Client: A tyrosine sits in a helix at this site on a bacterial abortive phage infection protein. What meets it?

The target sequence is MNKELIEFASEHNGVITSRDVTHIGIPRVYLTRMVESGELNRVQSGVYVLPGTVLDEFAEIHFRCPKGVYSHGTALYLHDLSDRTPLKYTVTLPSSYNATHLLSVENLEIKKSIPVIYAAGITTIASPNGFIVPVYNIEKSICDVVRNKDKMDYQVVTDALKSFSKRPDKNLTRLMEYAKMLRIESAIRTYFEVLL

The starting nanobody is QVQLQESGGGLVQAGGSLRLSCAASGSFISILNMGWYRQAPGKQRELVAAIFDDGLTAYANSVKGRFTISRDNAANTVYLQMNSLKPEDTAVYYCNVIPRYPGGGYGDYWGQGTQVTVSS

The two are predicted to dock like this:
């Protein structure tokens, strides 16, 4: 049983959760026993790692806030549209979400959206240590930062737009659809007219 | 790996109804988000409706009150009930699924699309 859980964690970036063991039909008490024996470290409620496994902050925040979708400057960083490591990690949640349990997380910035805006453009990406996390696609992420430009460093926004314009995988029509949804079409056009 | 089986499209007269379904299979723990996007000729793909694992739903304004999204978690299947169909609902409808994997990972999977044609 312990060897089976160690092998499972090894196959999943050194991570095993309470939900994982319930899914595979193993009693959760084995996780407690393995922590007591030093075979696992508990890093958060319901999240366990093999000794030597290090969660990056993207994974840590994701486990604390599974509904959070990385957005704005954090999404730019994850997509290589910004070289700046985030000082605060920005996630977007549905406006109805009770985020009270997250207020104590100092490196977390929470944005709220109505459900249709929240749902549009969700995808996934690998964090720096290889953990798969939810993120908005590059087009939605550009629109987020343009909409929030008065609260962001000008250089971050302009550099992201320049990098995006050079991406062969960019979809300009998708960008404009998100821009329409967020009511920033004219701002997006102005930035592209100046930069391109 | 996740496989998506879409069904329920076709030709219908304006005012009619269709029900789309999309069944997900594969090695995953649960599905965070299931939903439908559509793409009409000459237009970009747009979100139609989504439903999350906690029951939260989202609808495009153009379909509110006419379309209802639901999910069967035991069957890993999402349904889109489309009532009072209009010619402007004519599009290819794509199922999108965000599964959760062991170890806290996620995927992002798309169906091949199903044609919905609404005649006037």

Consultant: The binder's Phe52, in CDR2, rests against that tyrosine, Tyr118, while CDR3 reaches the target strand around Thr123. Numbering runs sequentially along each chain. All structures and binding changes here come from a model's assessment of each variant's interface, not from measurement.

Client: What does F28D do in CDR1?

Consultant: It is predicted to weaken binding sharply. Phe28 only grazes the target's His23, and the aspartate variant cannot be placed reliably. So faint a contact does not explain the loss.

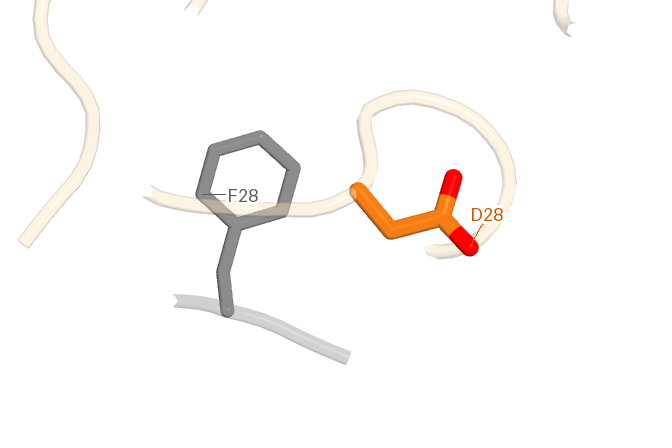
F28D on the earlier pose, with no target residue near enough to draw; close-ups show old side chains gray, new ones orange and target residues blue. The close-ups each come from a single predicted structure, whose polar contacts are dashed; the text follows the consensus of the predictions, so the two can differ.

Client: And G103T, in CDR3?

Consultant: Predicted affinity rises greatly, making this the template, the design that further substitutions build on. The glycine's backbone hydrogen bond to the target's Asp20 disappears, and threonine finds no lasting partner. However, the binder's Ser30 now meets His23, and its Tyr101 meets His12 and Ile132. Threonine may help indirectly by restricting the loop's shape.

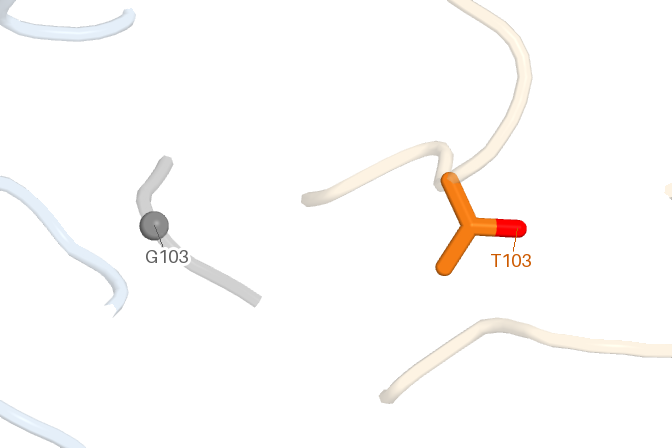
G103T, with the old binder laid onto the new pose and no target residue within drawing range.

Client: How about G105L, in the same loop?

Consultant: That is expected to be a much weaker binder. Neither residue holds onto the target, but the pose shifts, and the binder's Gly107 loses its backbone hydrogen bond to the target's Thr123. The loop may need glycine's flexibility here.

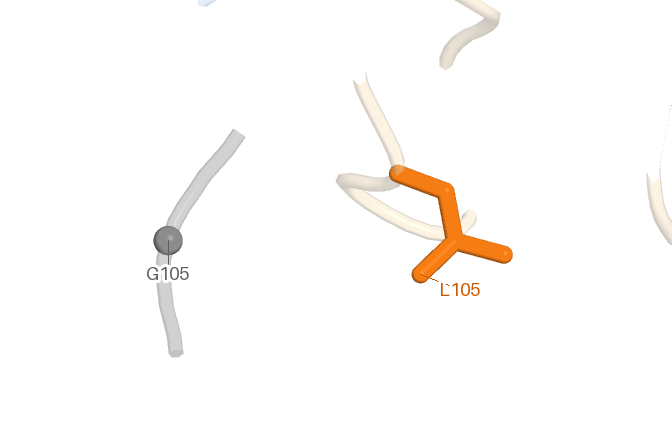
G105L, with the old binder laid onto the new pose and no target residue nearby to draw.

Client: What follows from D108N, further along CDR3?

Consultant: Predicted affinity falls steeply. Asp108 lightly contacts the target's Thr123 and Arg174, while the asparagine variant has no dependable pose. The two side chains are similar in size, so the negative charge may matter, perhaps through attraction to Arg174.

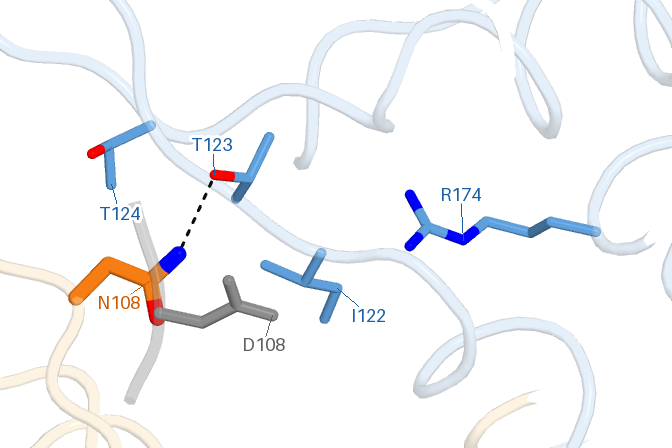
D108N beside the target's Ile122, Thr123, Thr124 and Arg174.

Client: What about F52L, in CDR2?

Consultant: It is predicted to impair binding severely. Phe52 lies against the target's Tyr118, Ala119 and Ile122; with leucine, the model settles on no convincing arrangement. Leucine is also hydrophobic, so this patch probably needs the ring's broad, flat shape.

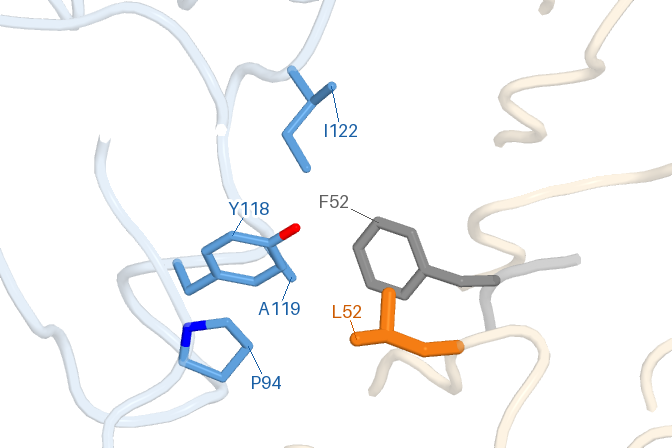
F52L with the target's Pro94, Tyr118, Ala119 and Ile122.

Client: And I29W/A58S/G107Y, across all three CDRs?

Consultant: A far weaker binder is expected. In the template, Ile29 touches the target's Phe8, Ala58 touches Pro115, and Gly107 bonds through its backbone to Thr123. The variant has no trustworthy pose. Two large rings could crowd the interface, but no single substitution can be blamed.

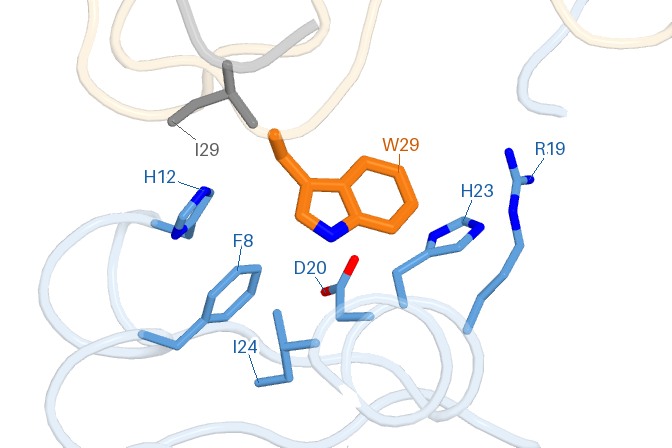
I29W near the target's Phe8, His12, Arg19, Asp20, His23 and Ile24.

Client: How does S30R/Y101D/Y106N fare, in CDR1 and CDR3?

Consultant: Predicted affinity stays about level, so the template stands. Position 30 trades contact with the target's His23 for a salt bridge to Asp20. Position 101 exchanges packing against Phe8, His12 and Ile132 for a hydrogen bond to His12. Position 106 moves from grazing Thr123 to resting on Ile132. Polar gains may offset lost aromatic packing.

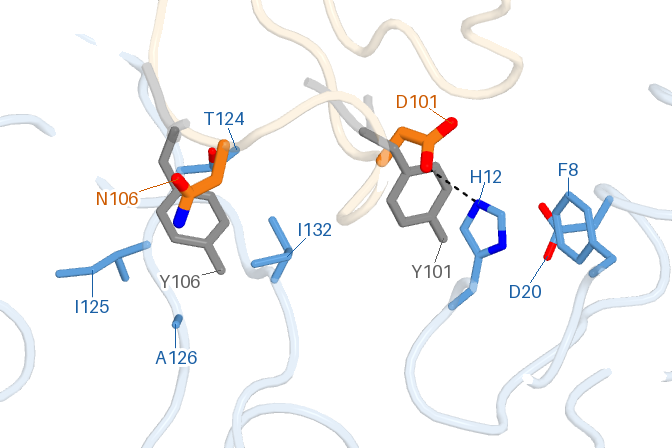
Y101D and Y106N among target residues including Phe8, His12, Asp20 and Ile132.

Client: And S30D/Y101R/P102Y, in those same loops?

Consultant: This step is predicted to strengthen binding and becomes the template. Asp30 leaves the target's His23 for a salt bridge with Arg19, despite the like charge of nearby Asp20. Arg101 gives up tyrosine's contacts with Phe8 and Ile132, keeps His12, pairs with Asp20 and hydrogen bonds to Val15's backbone. Tyr102 has no stable contact, where proline brushed Thr124. Complementing both neighbouring target charges plausibly helps, though the substitutions are not separated.

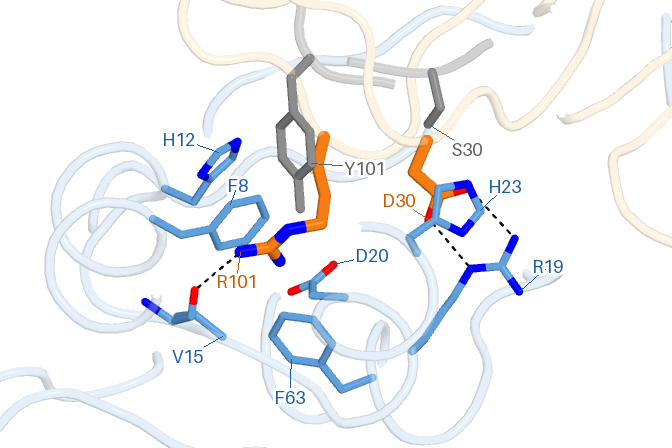
Y101R and S30D with target residues including His12, Val15, Arg19, Asp20 and His23.

Client: What does Y59M do in CDR2?

Consultant: It leaves predicted binding essentially unchanged and is not kept. Both side chains only skim the target's Val116, suggesting that the ring contributes little at this edge.

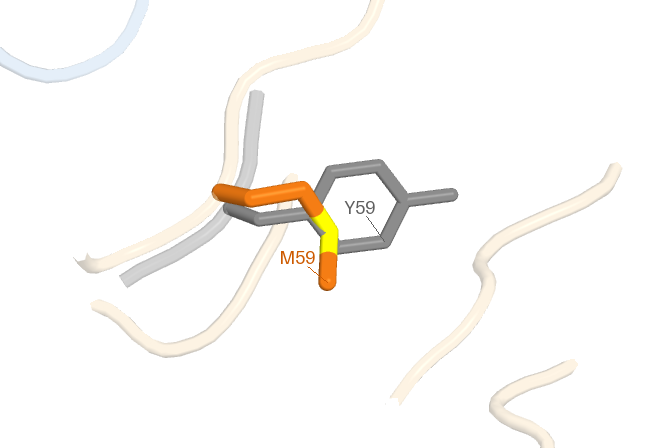
Y59M, with no target residue close enough to show.

Client: What about D30Y/F52Y/T57Y, in CDR1 and CDR2?

Consultant: Predicted affinity drops a long way. Tyr30 lies against the target's Arg19 and His23, but the salt bridge is gone. Tyr52 retains Tyr118 and Ile122 while losing Ala119, and position 57 still just brushes Pro115. The lost charge or a hydroxyl in the hydrophobic patch could each be responsible.

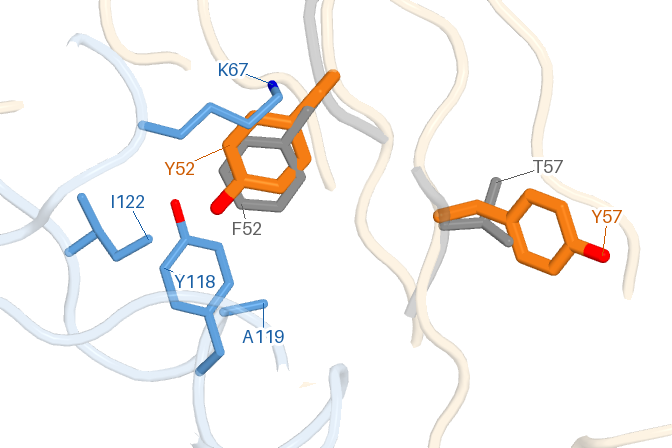
F52Y and T57Y with the target's Lys67, Tyr118, Ala119 and Ile122.

Client: And Y106F, in CDR3?

Consultant: It is expected to bind about as well, and the template keeps tyrosine. Phenylalanine loses the target's Thr124 but still covers Ile125, Ala126 and Ile132. The hydroxyl seems dispensable on this largely nonpolar surface.

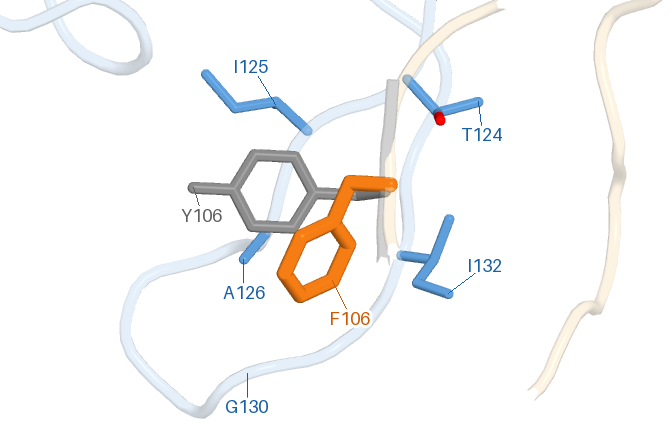
Y106F against the target's Thr124, Ile125, Ala126, Gly130 and Ile132.

Client: What happens with Y102M, also in CDR3?

Consultant: It is predicted to improve binding, and the template takes it up. Tyrosine has no consistent target partner, and methionine merely grazes the target's His12. The binder's Ile29 and Thr103 actually lose contacts, so the contacts leave this gain unexplained.

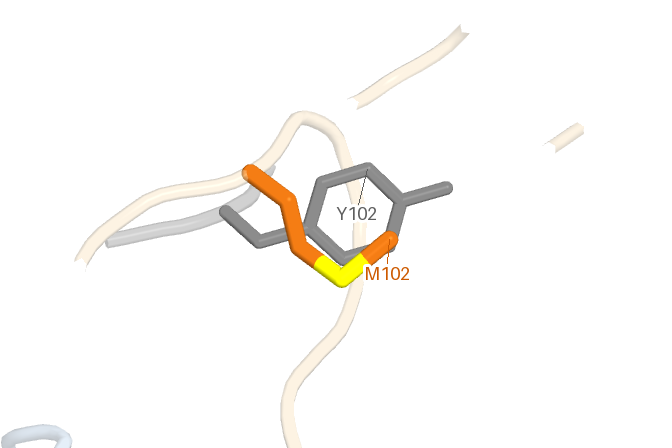
Y102M, with no target residue near enough to draw.

Client: How does D54Q do, in CDR2?

Consultant: Predicted affinity hardly moves, so aspartate stays. Glutamine gives up the salt bridge to the target's Lys67 but still lies against it. That charge pair apparently adds little, as is common where water can screen charges.

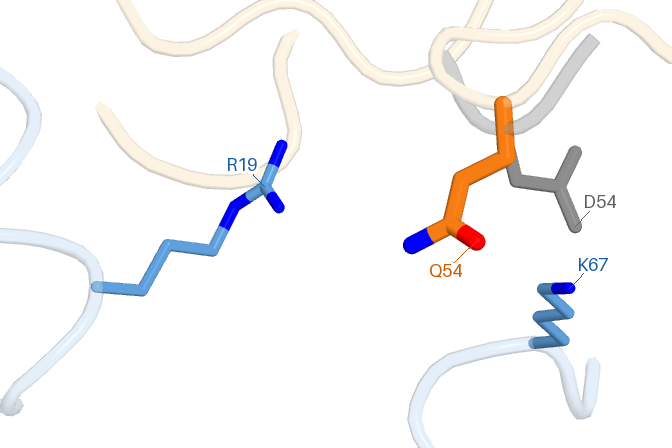
D54Q near the target's Arg19 and Lys67.

Client: And F52Q, in that same loop?

Consultant: This is predicted to weaken binding greatly. Glutamine hydrogen bonds to the target's Lys67 but abandons Tyr118, Ala119 and Ile122. The binder's Tyr37 also loses its bond to Gly121's backbone, and Leu56 leaves Tyr118. As with leucine, removing the ring appears to unsettle the surrounding interface.

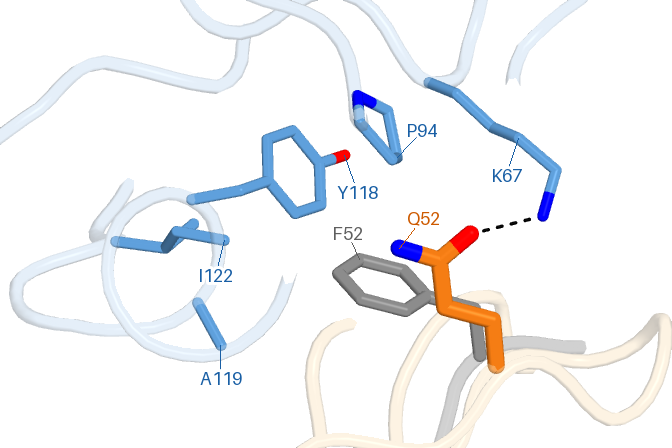
F52Q with the target's Lys67, Pro94, Tyr118, Ala119 and Ile122.

Client: What does G107H do in CDR3?

Consultant: It is expected to make a much weaker binder. Gly107 now hydrogen bonds through its backbone to the target's Thr124, including a backbone-to-backbone bond, whereas histidine makes only glancing contact. The binder's Ile98 also loses Thr123. A bulky side chain probably prevents close approach to the strand, which would fit the earlier variant containing G107Y too.

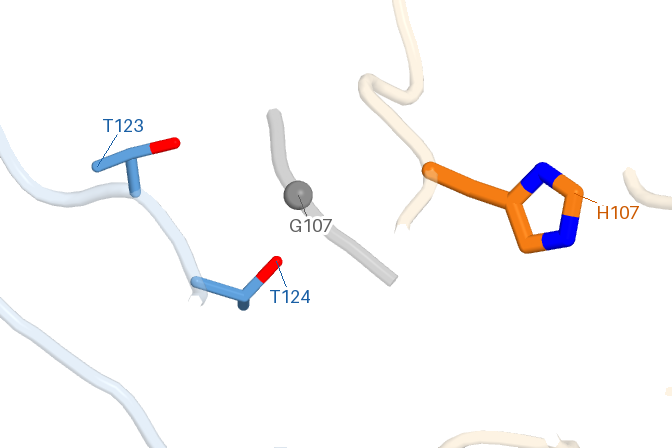
G107H beside the target's Thr123 and Thr124.

Client: Which design comes out best overall?

Consultant: The template carrying S30D/Y101R/P102M/G103T. It is expected to be a far stronger binder than the start, with a confidently modelled interface.

Its sequence is QVQLQESGGGLVQAGGSLRLSCAASGSFIDILNMGWYRQAPGKQRELVAAIFDDGLTAYANSVKGRFTISRDNAANTVYLQMNSLKPEDTAVYYCNVIPRRMTGGYGDYWGQGTQVTVSS

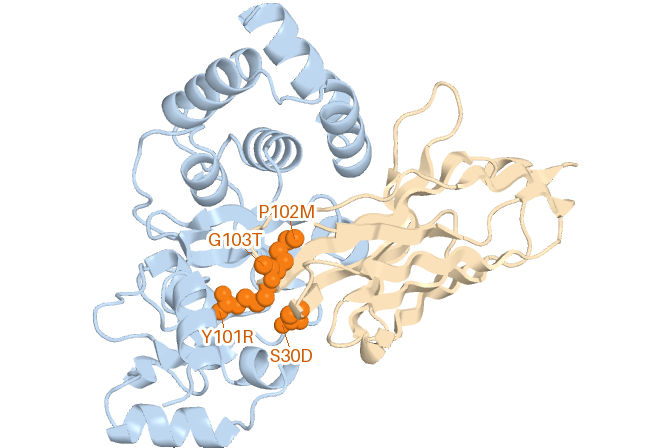
The final complex, with the target pale blue, the binder pale orange and side chains that differ from the start as orange spheres.

Client: So what does this target want from a binder?

Consultant: The predictions favor phenylalanine at binder position 52, against the target's Tyr118, Ala119 and Ile122, with framework residues Tyr37 and Leu47 contacting the same stretch. Along the target strand, they favor Gly107 for backbone bonding to Thr124 and Asp108 beside Thr123, while either tyrosine or phenylalanine serves at 106. Opposite the target's Arg19 and Asp20, they favor Asp30 and Arg101, with support only as part of a combination. Met102, Thr103 and Gly105 seem to help indirectly, and positions 54 and 59 tolerate the substitutions tried. The predictions argue against aspartate at 28, replacing Phe52, neutralizing Asp108, or adding bulk at 105 or 107.